A helical minibinder against a CheX-like domain

The target is a chemotaxis phosphatase CheX-like domain-containing protein from Micrococcales, or possibly one domain of it: MIDTRDTLARSVLPIAQDLFAAMVDGEPGLLEPVDALGAPIPDPVHAWVDIVGPTSWRTLVVTARPTADRIARALLQLDDDETVGLDDVRDALGEVANVVGGNLKGMLDGGSSLTLPVVDTTGPAVARAADHAQALLWRGEPLVISLWTSKDGEQL

The starting design is a 68-residue minibinder: SAKEAAKEAYREALREQLETSYGLQEPVVNGIEGSPEFEREARRLADELRDSRTEFVRRMKEIIARLP

Co-folded model of the target and the binder:
């Protein structure tokens, strides 16, 4: 019997791979899972959305600022000679979080809504470790997508 | 150029569509001089897609790639 939480957690990887193939890379195979990262992500940028409903969820994307710049360049089609600004990073990583969260929301019953994405260098306030974390390499660069779900009667 | 104008319109559409409701689309088409194909397809996708932001991005990029 597959638990809803387990089903959503297992869906993060294929959702992310499809998203990157379609919106970032233009081809599959450039976002690959790894069991664990060998080191913490340096100079991290955080992008997250919440699903608010009968059960609440948080989807968080974390990667290093230089990696975020490259994602933004690809997703927004910035030319090689264009400088990647902070607003570009917010737009691109926010869209990544938005698409992952939106796909997960689509797997839930009705009655939930997705918050606007937030992107910053601090990340959301979280009281505990993520319920699920998918470590990834995008073109060899580390990226993590993490998922929290509220337990019965618990906020966040 | 038409390509550069289409890229700018695409980026602006992404910014304006910050709604978190997956599948909601706003009209994103600006008249881009010299690219009636981009305008027509962008209107069609904006009107049609409540369920595929990924497809919107993919198709706009394909059209942009073909512009001079």
């Amino acid at each position: 019997m597959i638990d809803t939480r387990d089903t959503l957690a297992r869906s993060v990887l294929p959702i992310a791979q499809d998203l990157f193939a379609a919106m970032v890379d233009g081809e599959p195979g450039l976002l690959e899972p790894v069991d664990a990262l060998g080191a913490p992500i340096p100079d991290p940028v955080h992008a997250w959305v919440d699903i608010v409903g009968p059960t609440s969820w948080r989807t968080l994307v974390v990667t290093a600022r230089p990696t975020a710049d490259r994602i933004a360049r690809a997703l927004l089609q910035l030319d090689d000679d264009e400088t990647v600004g902070l607003d570009d990073v917010r737009d691109a990583l926010g869209e990544v979080a938005n698409v992952v969260g939106g796909n997960l929301k689509g797997m839930l019953d009705g009655g939930s809504s997705l918050t606007l994405p937030v992107v910053d260098t601090t990340g959301p306030a979280v009281a505990r470790a993520a319920d699920h974390a998918q470590a990834l390499l995008w073109r060899g660069e580390p990226l993590v997508i993490s998922l929290w779900t509220s337990k019965d009667g618990e906020q966040l | 150029s038409a390509k550069e104008a289409a890229k700018e319109a695409y980026r602006e559409a992404l910014r304006e569509q910050l709604e978190t409701s997956y599948g909601l689309q706003e009209p994103v088409v600006n008249g881009i001089e010299g690219s009636p194909e981009f305008e027509r397809e962008a209107r069609r996708l904006a009107d049609e897609l409540r369920d595929s932001r990924t497809e919107f991005v993919r198709r706009m990029k394909e059209i942009i790639a073909r512009l001079p």

The site is largely helical, with nonpolar target residues such as Met23, Leu75, Leu76 and Val99 alongside the acidic Asp79, Glu82, Asp91 and Glu95. The binder meets it with two helices, the first presenting Lys7, Tyr10, Arg11, Arg15 and Tyr22, and the second Arg53, Thr54, Val57 and Lys61.

Every structure and binding outcome here comes from computation, and none from experiment. Each round edits the best binder so far, called the baseline, and is judged against it.

Round 1. Carrying Tyr22→Leu, the binder is predicted to be severely impaired in binding relative to the baseline. Tyr22, on the first helix, rests against target Val99 and Gly102 and hydrogen-bonds to target Asn103. Leucine keeps the hydrophobic character but has neither the ring nor the hydroxyl, and either loss could matter. The variant cannot be placed reliably on the target, so the tyrosine stays.

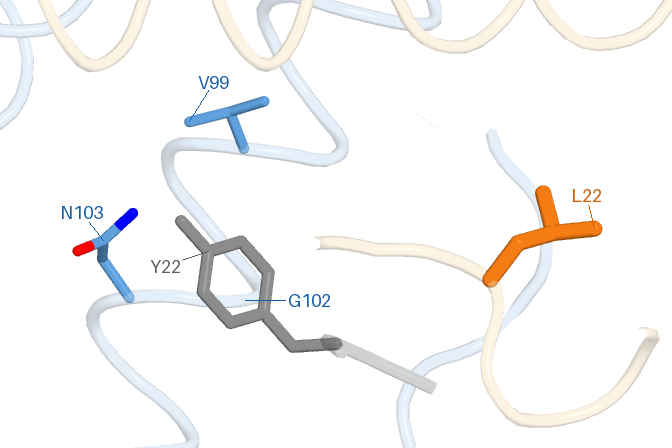
Tyr22→Leu on the baseline pose, with the old side chain gray, the new one orange, and target Val99, Gly102 and Asn103 blue. The close-ups each come from a single predicted structure, whose polar contacts are dashed; the text follows the consensus of the predictions, so the two can differ.

Round 2. The Arg58→Glu variant is modelled as a weaker binder than the baseline and is set aside. Arg58, on the second helix, only grazes target Ala22, and the variant has no dependable pose, so direct contacts explain little. Reversing a positive charge may be unfavorable against such an acidic site.

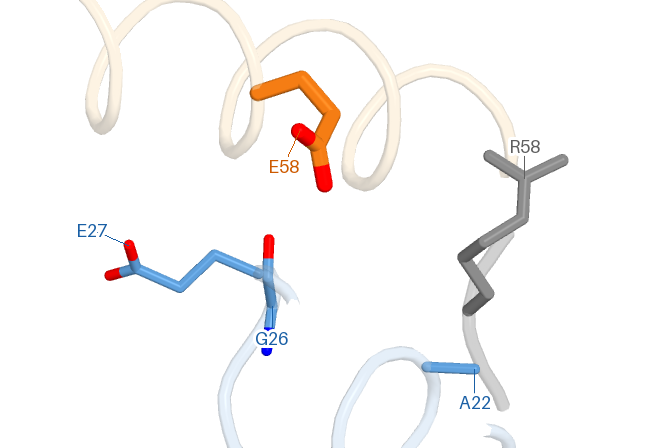
Arg58→Glu on the baseline pose, with target Ala22, Gly26 and Glu27.

Round 3. Glu19→Ala + Lys61→Arg is a predicted loss for binding, and neither edit is kept. Glu19, on the first helix, hardly reaches target Leu116. Lys61, on the second, hydrogen-bonds to the backbone of target Met23, Ala74 and Leu75 and lies against target Leu75 and Gln77. A broad guanidinium might fit poorly where lysine's compact amine sits, but the edits are not separated and the new geometry is uncertain.

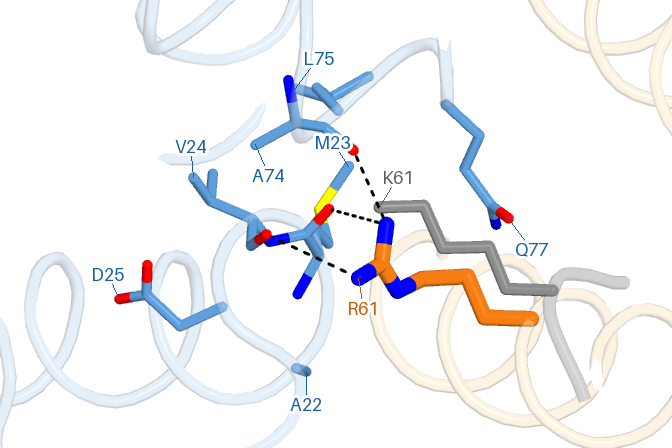
Lys61→Arg, with target Met23, Ala74, Leu75 and Gln77.

Round 4. Computed binding strength for Lys7→Asn + Arg15→Phe seems far lower than for the baseline, which stands. Both first-helix residues make salt bridges, Lys7 to target Asp79 and Arg15 to target Asp91. Neutral replacements can make neither, and no convincing complex emerges. This round alone cannot divide the cost between the edits.

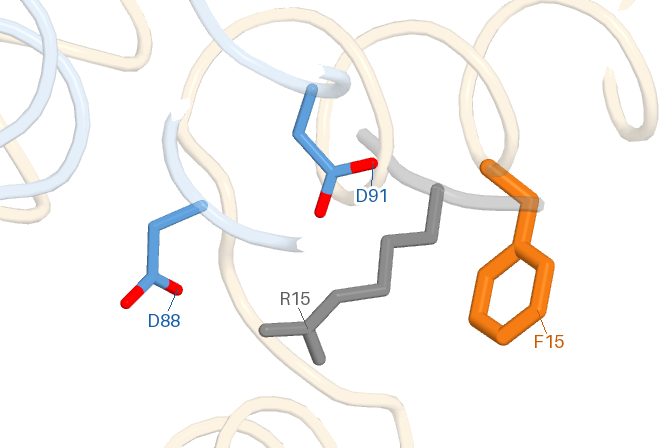
Arg15→Phe on the baseline pose, with target Asp88 and Asp91.

Round 5. Evaluated alone, Arg15→Phe greatly hurts predicted binding and is dropped. The arginine both leans on target Asp91 and pairs with its charge, whereas a phenyl ring offers a carboxylate little. The variant again lacks a trustworthy pose. This edit is enough for a large loss even with binder Lys7 intact, probably because the salt bridge is gone.

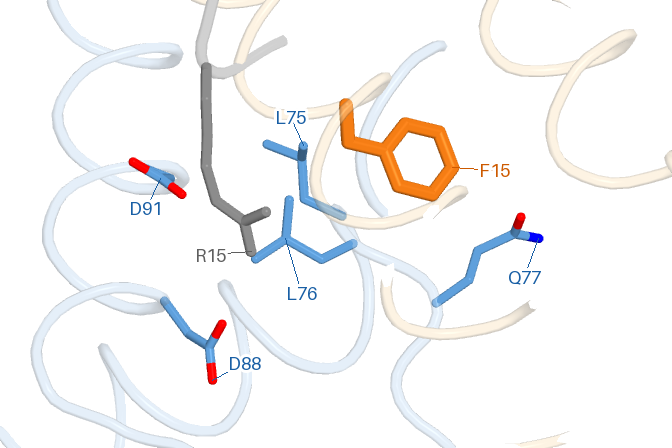
Arg15→Phe on the baseline pose, with target Leu76, Asp88 and Asp91.

Round 6. The Tyr10→Asn + Tyr22→Phe variant is one to drop, as it is expected to bind far worse than the baseline. Tyr10, on the first helix, covers target Leu76 and hydrogen-bonds to the backbone of target Leu75. Asparagine gives up that ring and its reach, while Phe22 lacks the hydroxyl that bonds to target Asn103. With both changed and no reliable structure, neither can be singled out.

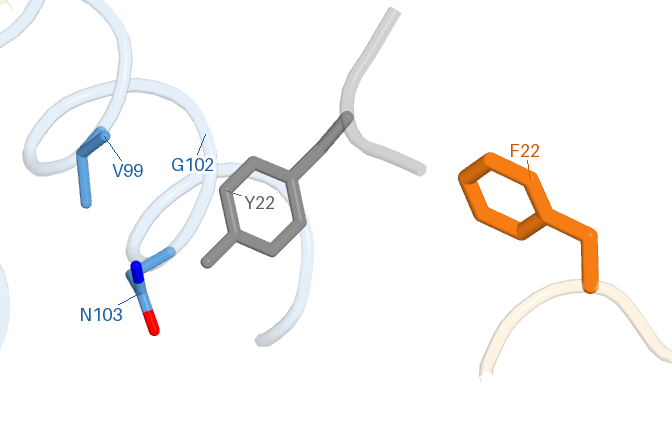
Tyr22→Phe on the baseline pose, with target Val99, Gly102 and Asn103.

Round 7. With Arg11→Asn, the binder is much impaired in modelled binding, and the baseline holds. From the first helix, Arg11 lies along target Leu76, hydrogen-bonds to the backbone of target Leu76 and Gln77, and forms a salt bridge with target Glu82. The variant's placement is unresolved, but a short, neutral asparagine is unlikely to do all those jobs.

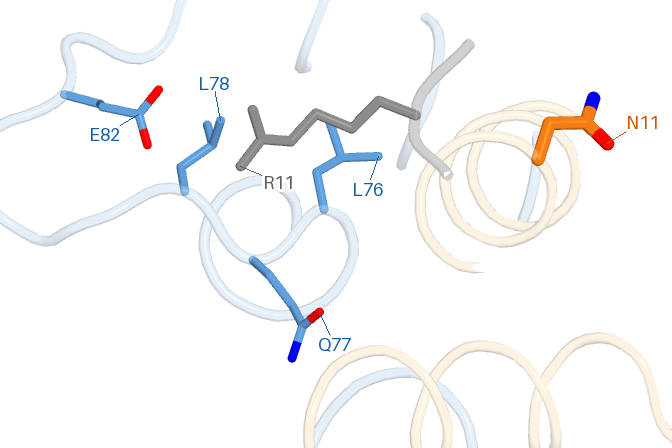
Arg11→Asn on the baseline pose, with target Leu76, Gln77, Leu78 and Glu82.

Round 8. The Glu19→Lys variant is predicted to be a weaker binder than the baseline and is not kept. Glu19 makes only glancing contact with target Leu116, and the variant settles into no clear pose, so the contacts do not explain the loss. Extra positive charge is evidently no automatic benefit, even against an acidic site.

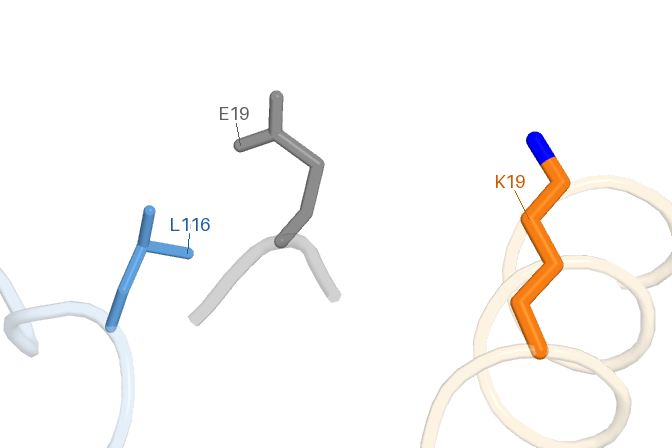
Glu19→Lys on the baseline pose, with target Leu116.

Round 9. Arg58→Gly is a large loss for computed binding, so the arginine remains. Its marginal contact with target Ala22 hardly accounts for this, and there is no credible new pose to inspect. Glycine may loosen the second helix. That would fit the milder loss with glutamate, which also removes the positive charge but suits a helix better.

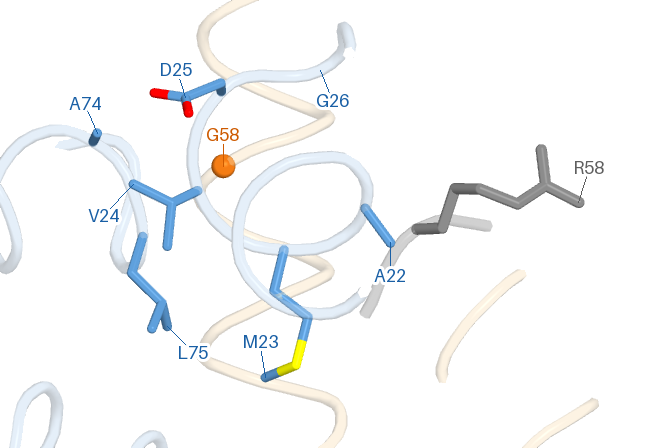
Arg58→Gly on the baseline pose, with target Ala22, Met23 and Val24.

Round 10. Predicted binding strength for Glu39→Leu + Thr54→Val is higher than for the baseline, and both second-helix edits are carried forward. Position 39 has no lasting target contact before or after. Thr54 touches target Ala22 and Met23, and Val54 keeps the methionine contact. Elsewhere, binder Tyr10 gains packing against target Gln77, and binder Leu18 against target Leu116 and Pro117. Exchanging threonine's hydroxyl for a methyl plausibly suits the nonpolar surroundings, though Leu39 could help indirectly, and neither edit is tested alone.

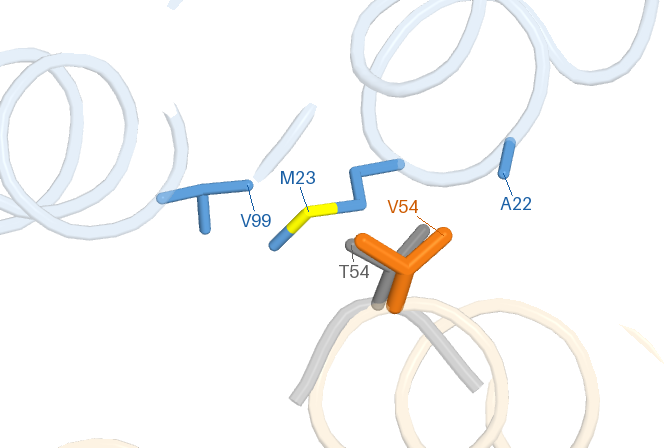
Thr54→Val, with target Ala22, Met23 and Val99.

Round 11. Evaluated on this new baseline, Leu14→Phe greatly helps predicted binding and is carried forward. The leucine, on the first helix, only brushes target Leu75, Leu76 and Glu95. Phenylalanine packs against all of them, which suggests that the larger ring fills space left open. The surrounding contacts shift too. Binder Arg11 picks up target Leu78, binder Tyr22 picks up target Pro117, and binder Leu18 leaves target Asn98, Leu116 and Pro117 for Asp91.

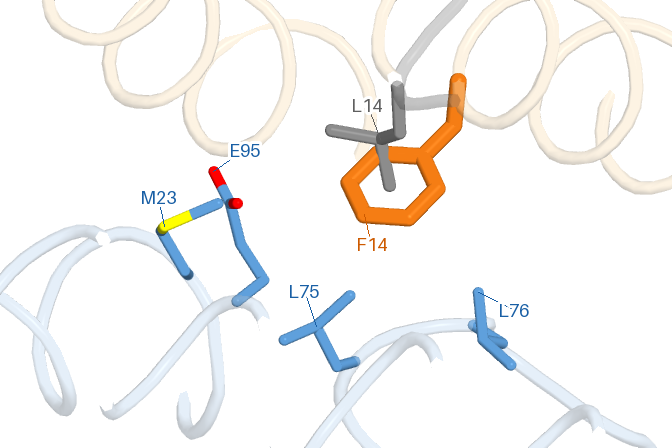
Leu14→Phe, with target Met23, Leu75, Leu76 and Glu95.

Round 12. The Phe14→Asp + Tyr22→Val variant is discarded, with modelled binding far worse than the baseline's and no well-defined complex. Aspartate would put a negative charge beside target Leu75, Leu76 and the acidic Glu95. Valine would shorten a side chain that now lies on target Leu116 and Pro117. Both are plausible costs, and their shares are unknown.

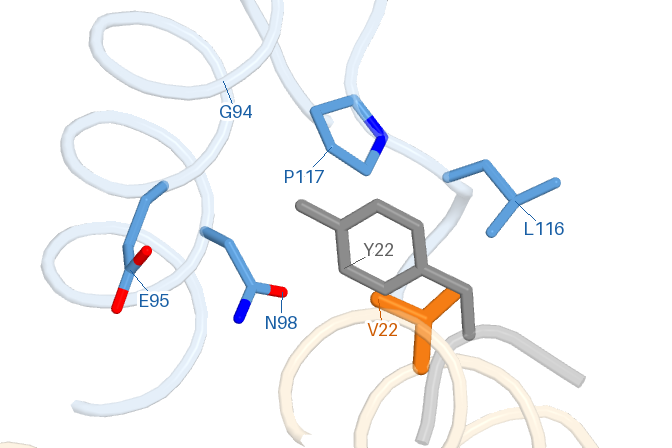
Tyr22→Val, with target Asn98, Leu116 and Pro117.

Round 13. Carrying Glu4→Lys + Val28→Ile, the binder is essentially unchanged in predicted binding, and the baseline stays. Glu4, early in the first helix, sits near the like charge of target Asp79. Lysine removes that mismatch but scarcely touches the aspartate. Binder position 28, in the loop, makes no persistent target contact with either side chain.

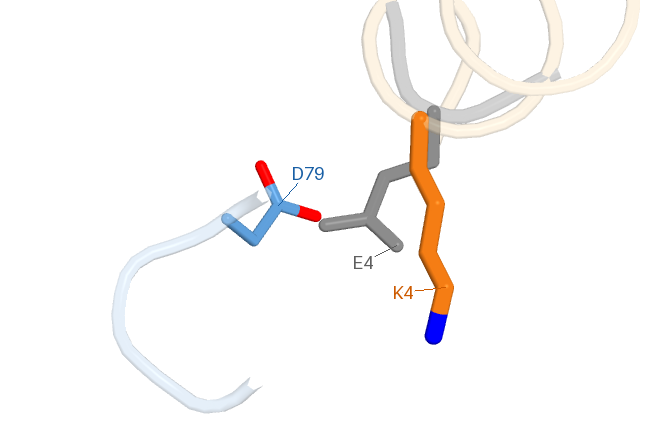
Glu4→Lys, with target Asp79.

Round 14. Computed binding strength for Glu4→Lys alone seems about level with the baseline, so it is not adopted. This time the lysine does form a salt bridge with target Asp79. Turning an apparent repulsion into an ion pair brings no clear benefit, perhaps because charges near the end of the helix are mobile and screened by water.

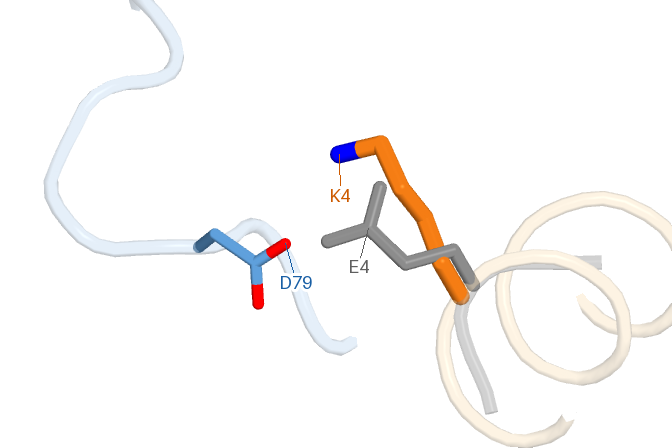
Glu4→Lys, drawn with target Asp79.

Round 15. On evaluation, Glu26→Arg + Ala46→Val neither helps nor hurts predicted binding appreciably, and the baseline is retained. Glu26, in the loop, contacts target Thr115 and Leu116 and hydrogen-bonds to the latter's backbone. Arginine keeps only the leucine packing. Position 46, on the second helix, has no steady target contact either way. Binder Gln25 trades its hydrogen bond to target Asn98 and its packing on target Leu114 for a bond to that leucine's backbone. Binder Val29 meets target Thr115, and binder Arg50 nears the like charge of target Lys105. These changes may roughly cancel.

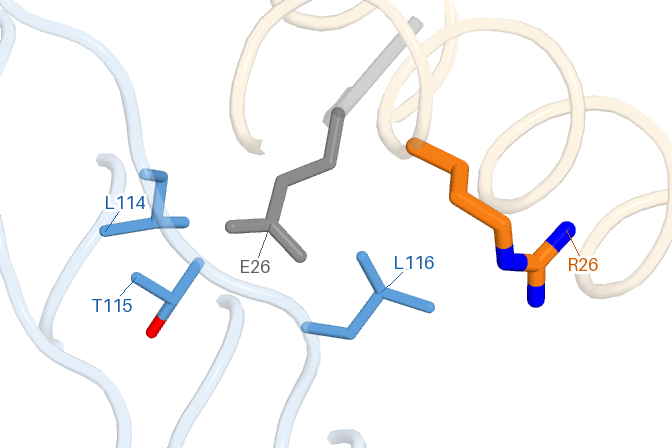
Glu26→Arg, with target Leu114, Thr115 and Leu116.

Round 16. The Glu8→Ala + Lys61→Leu variant is expected to be a far weaker binder than the baseline and is rejected. Glu8, on the first helix, has no stable target contact. Lys61 now rests on target Met23 and Val24 and hydrogen-bonds to the backbone of target Val24 and Ala74. Leucine cannot make those bonds, but with paired edits and no reliable pose, the cause remains open.

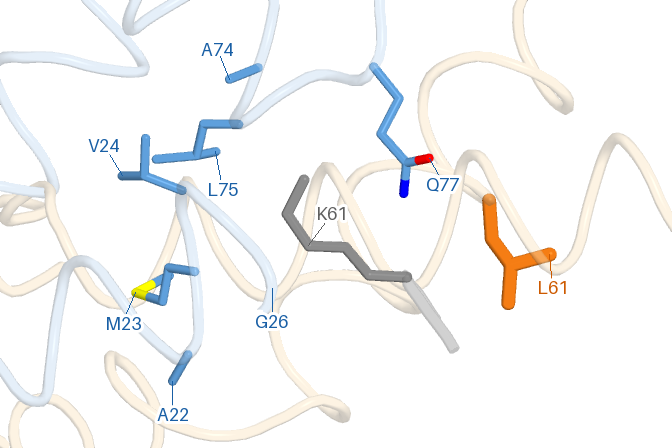
Lys61→Leu on the baseline pose, with target Met23, Val24 and Ala74.

Round 17. Ile32→Glu + Lys61→Leu is roughly neutral for modelled binding and is not taken up. Loop position 32 has no consistent target contact before or after. Leu61 loses the backbone bonds but nestles against target Met23 and Gln77, while binder Glu26 loses its packing on target Thr115. Leucine can therefore be tolerated here. The previous loss may stem from Glu8→Ala or that particular pairing, or Glu32 may compensate in this one.

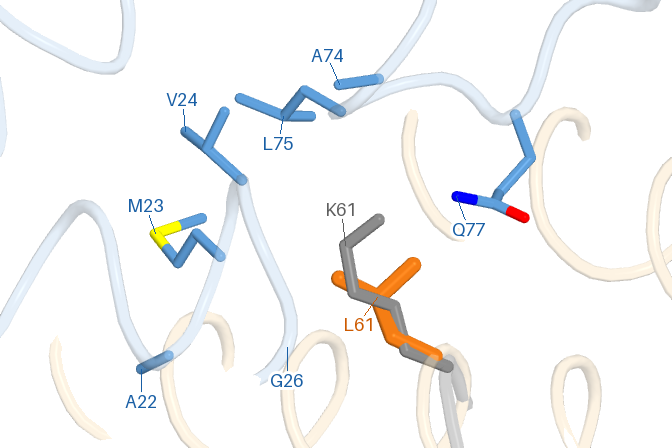
Lys61→Leu, with target Met23, Val24, Ala74 and Gln77.

Round 18. The Ala2→Glu variant is one to drop, predicted to bind far worse than the baseline. Ala2, at the start of the first helix, makes no sustained target contact, and the variant cannot be positioned with confidence. The contacts leave this unexplained, although longer-range repulsion from the acidic target loop around Asp79 and Glu82 is conceivable.

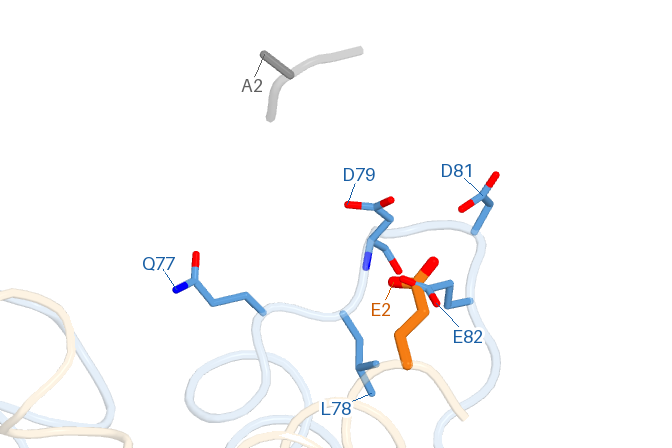
Ala2→Glu on the baseline pose, with target Asp79, Asp81 and Glu82.

The best design overall carries Leu14→Phe + Glu39→Leu + Thr54→Val. Its interface is modelled with confidence, and it is predicted to bind far better than the starting design.

Its sequence is: SAKEAAKEAYREAFREQLETSYGLQEPVVNGIEGSPEFLREARRLADELRDSRVEFVRRMKEIIARLP

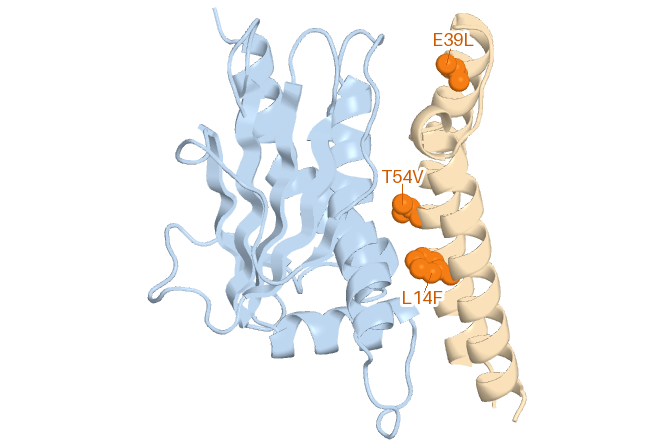
The final complex, with the target pale blue, the binder pale orange, and the side chains that differ from the start as orange spheres.

Against this target, the predictions favor aromatic packing flanked by well-placed arginines on the binder's first helix. The clearest gain is phenylalanine at position 14, against target Leu75, Leu76 and Glu95. Single edits also support keeping Arg11, which reaches the backbone of target Leu76 and Gln77, and Arg15, which pairs with target Asp88 and Asp91. Tyrosine is favored over leucine at position 22, although that comparison precedes its shift to target Leu116 and Pro117. Binder Tyr10 also covers target Leu76, but is never edited alone.

On the second helix, the favored design sets small nonpolar side chains, Val54 and Val57, against target Met23, with the caveat that Val54 arrives together with Leu39. Arginine is preferred at position 58 despite its modest contact, and position 61 accepts lysine or, in one context, leucine. The salt bridges from binder Asp47 to target Lys105 and from binder Arg53 to target Glu95 are modelled but untested.

The predictions argue against shrinking the interface aromatics, neutralizing binder Arg11 or Arg15, placing glycine or glutamate at position 58, and introducing Glu2 or Lys19. A residue with little target contact is not necessarily free to change, and an extra salt bridge need not improve computed binding.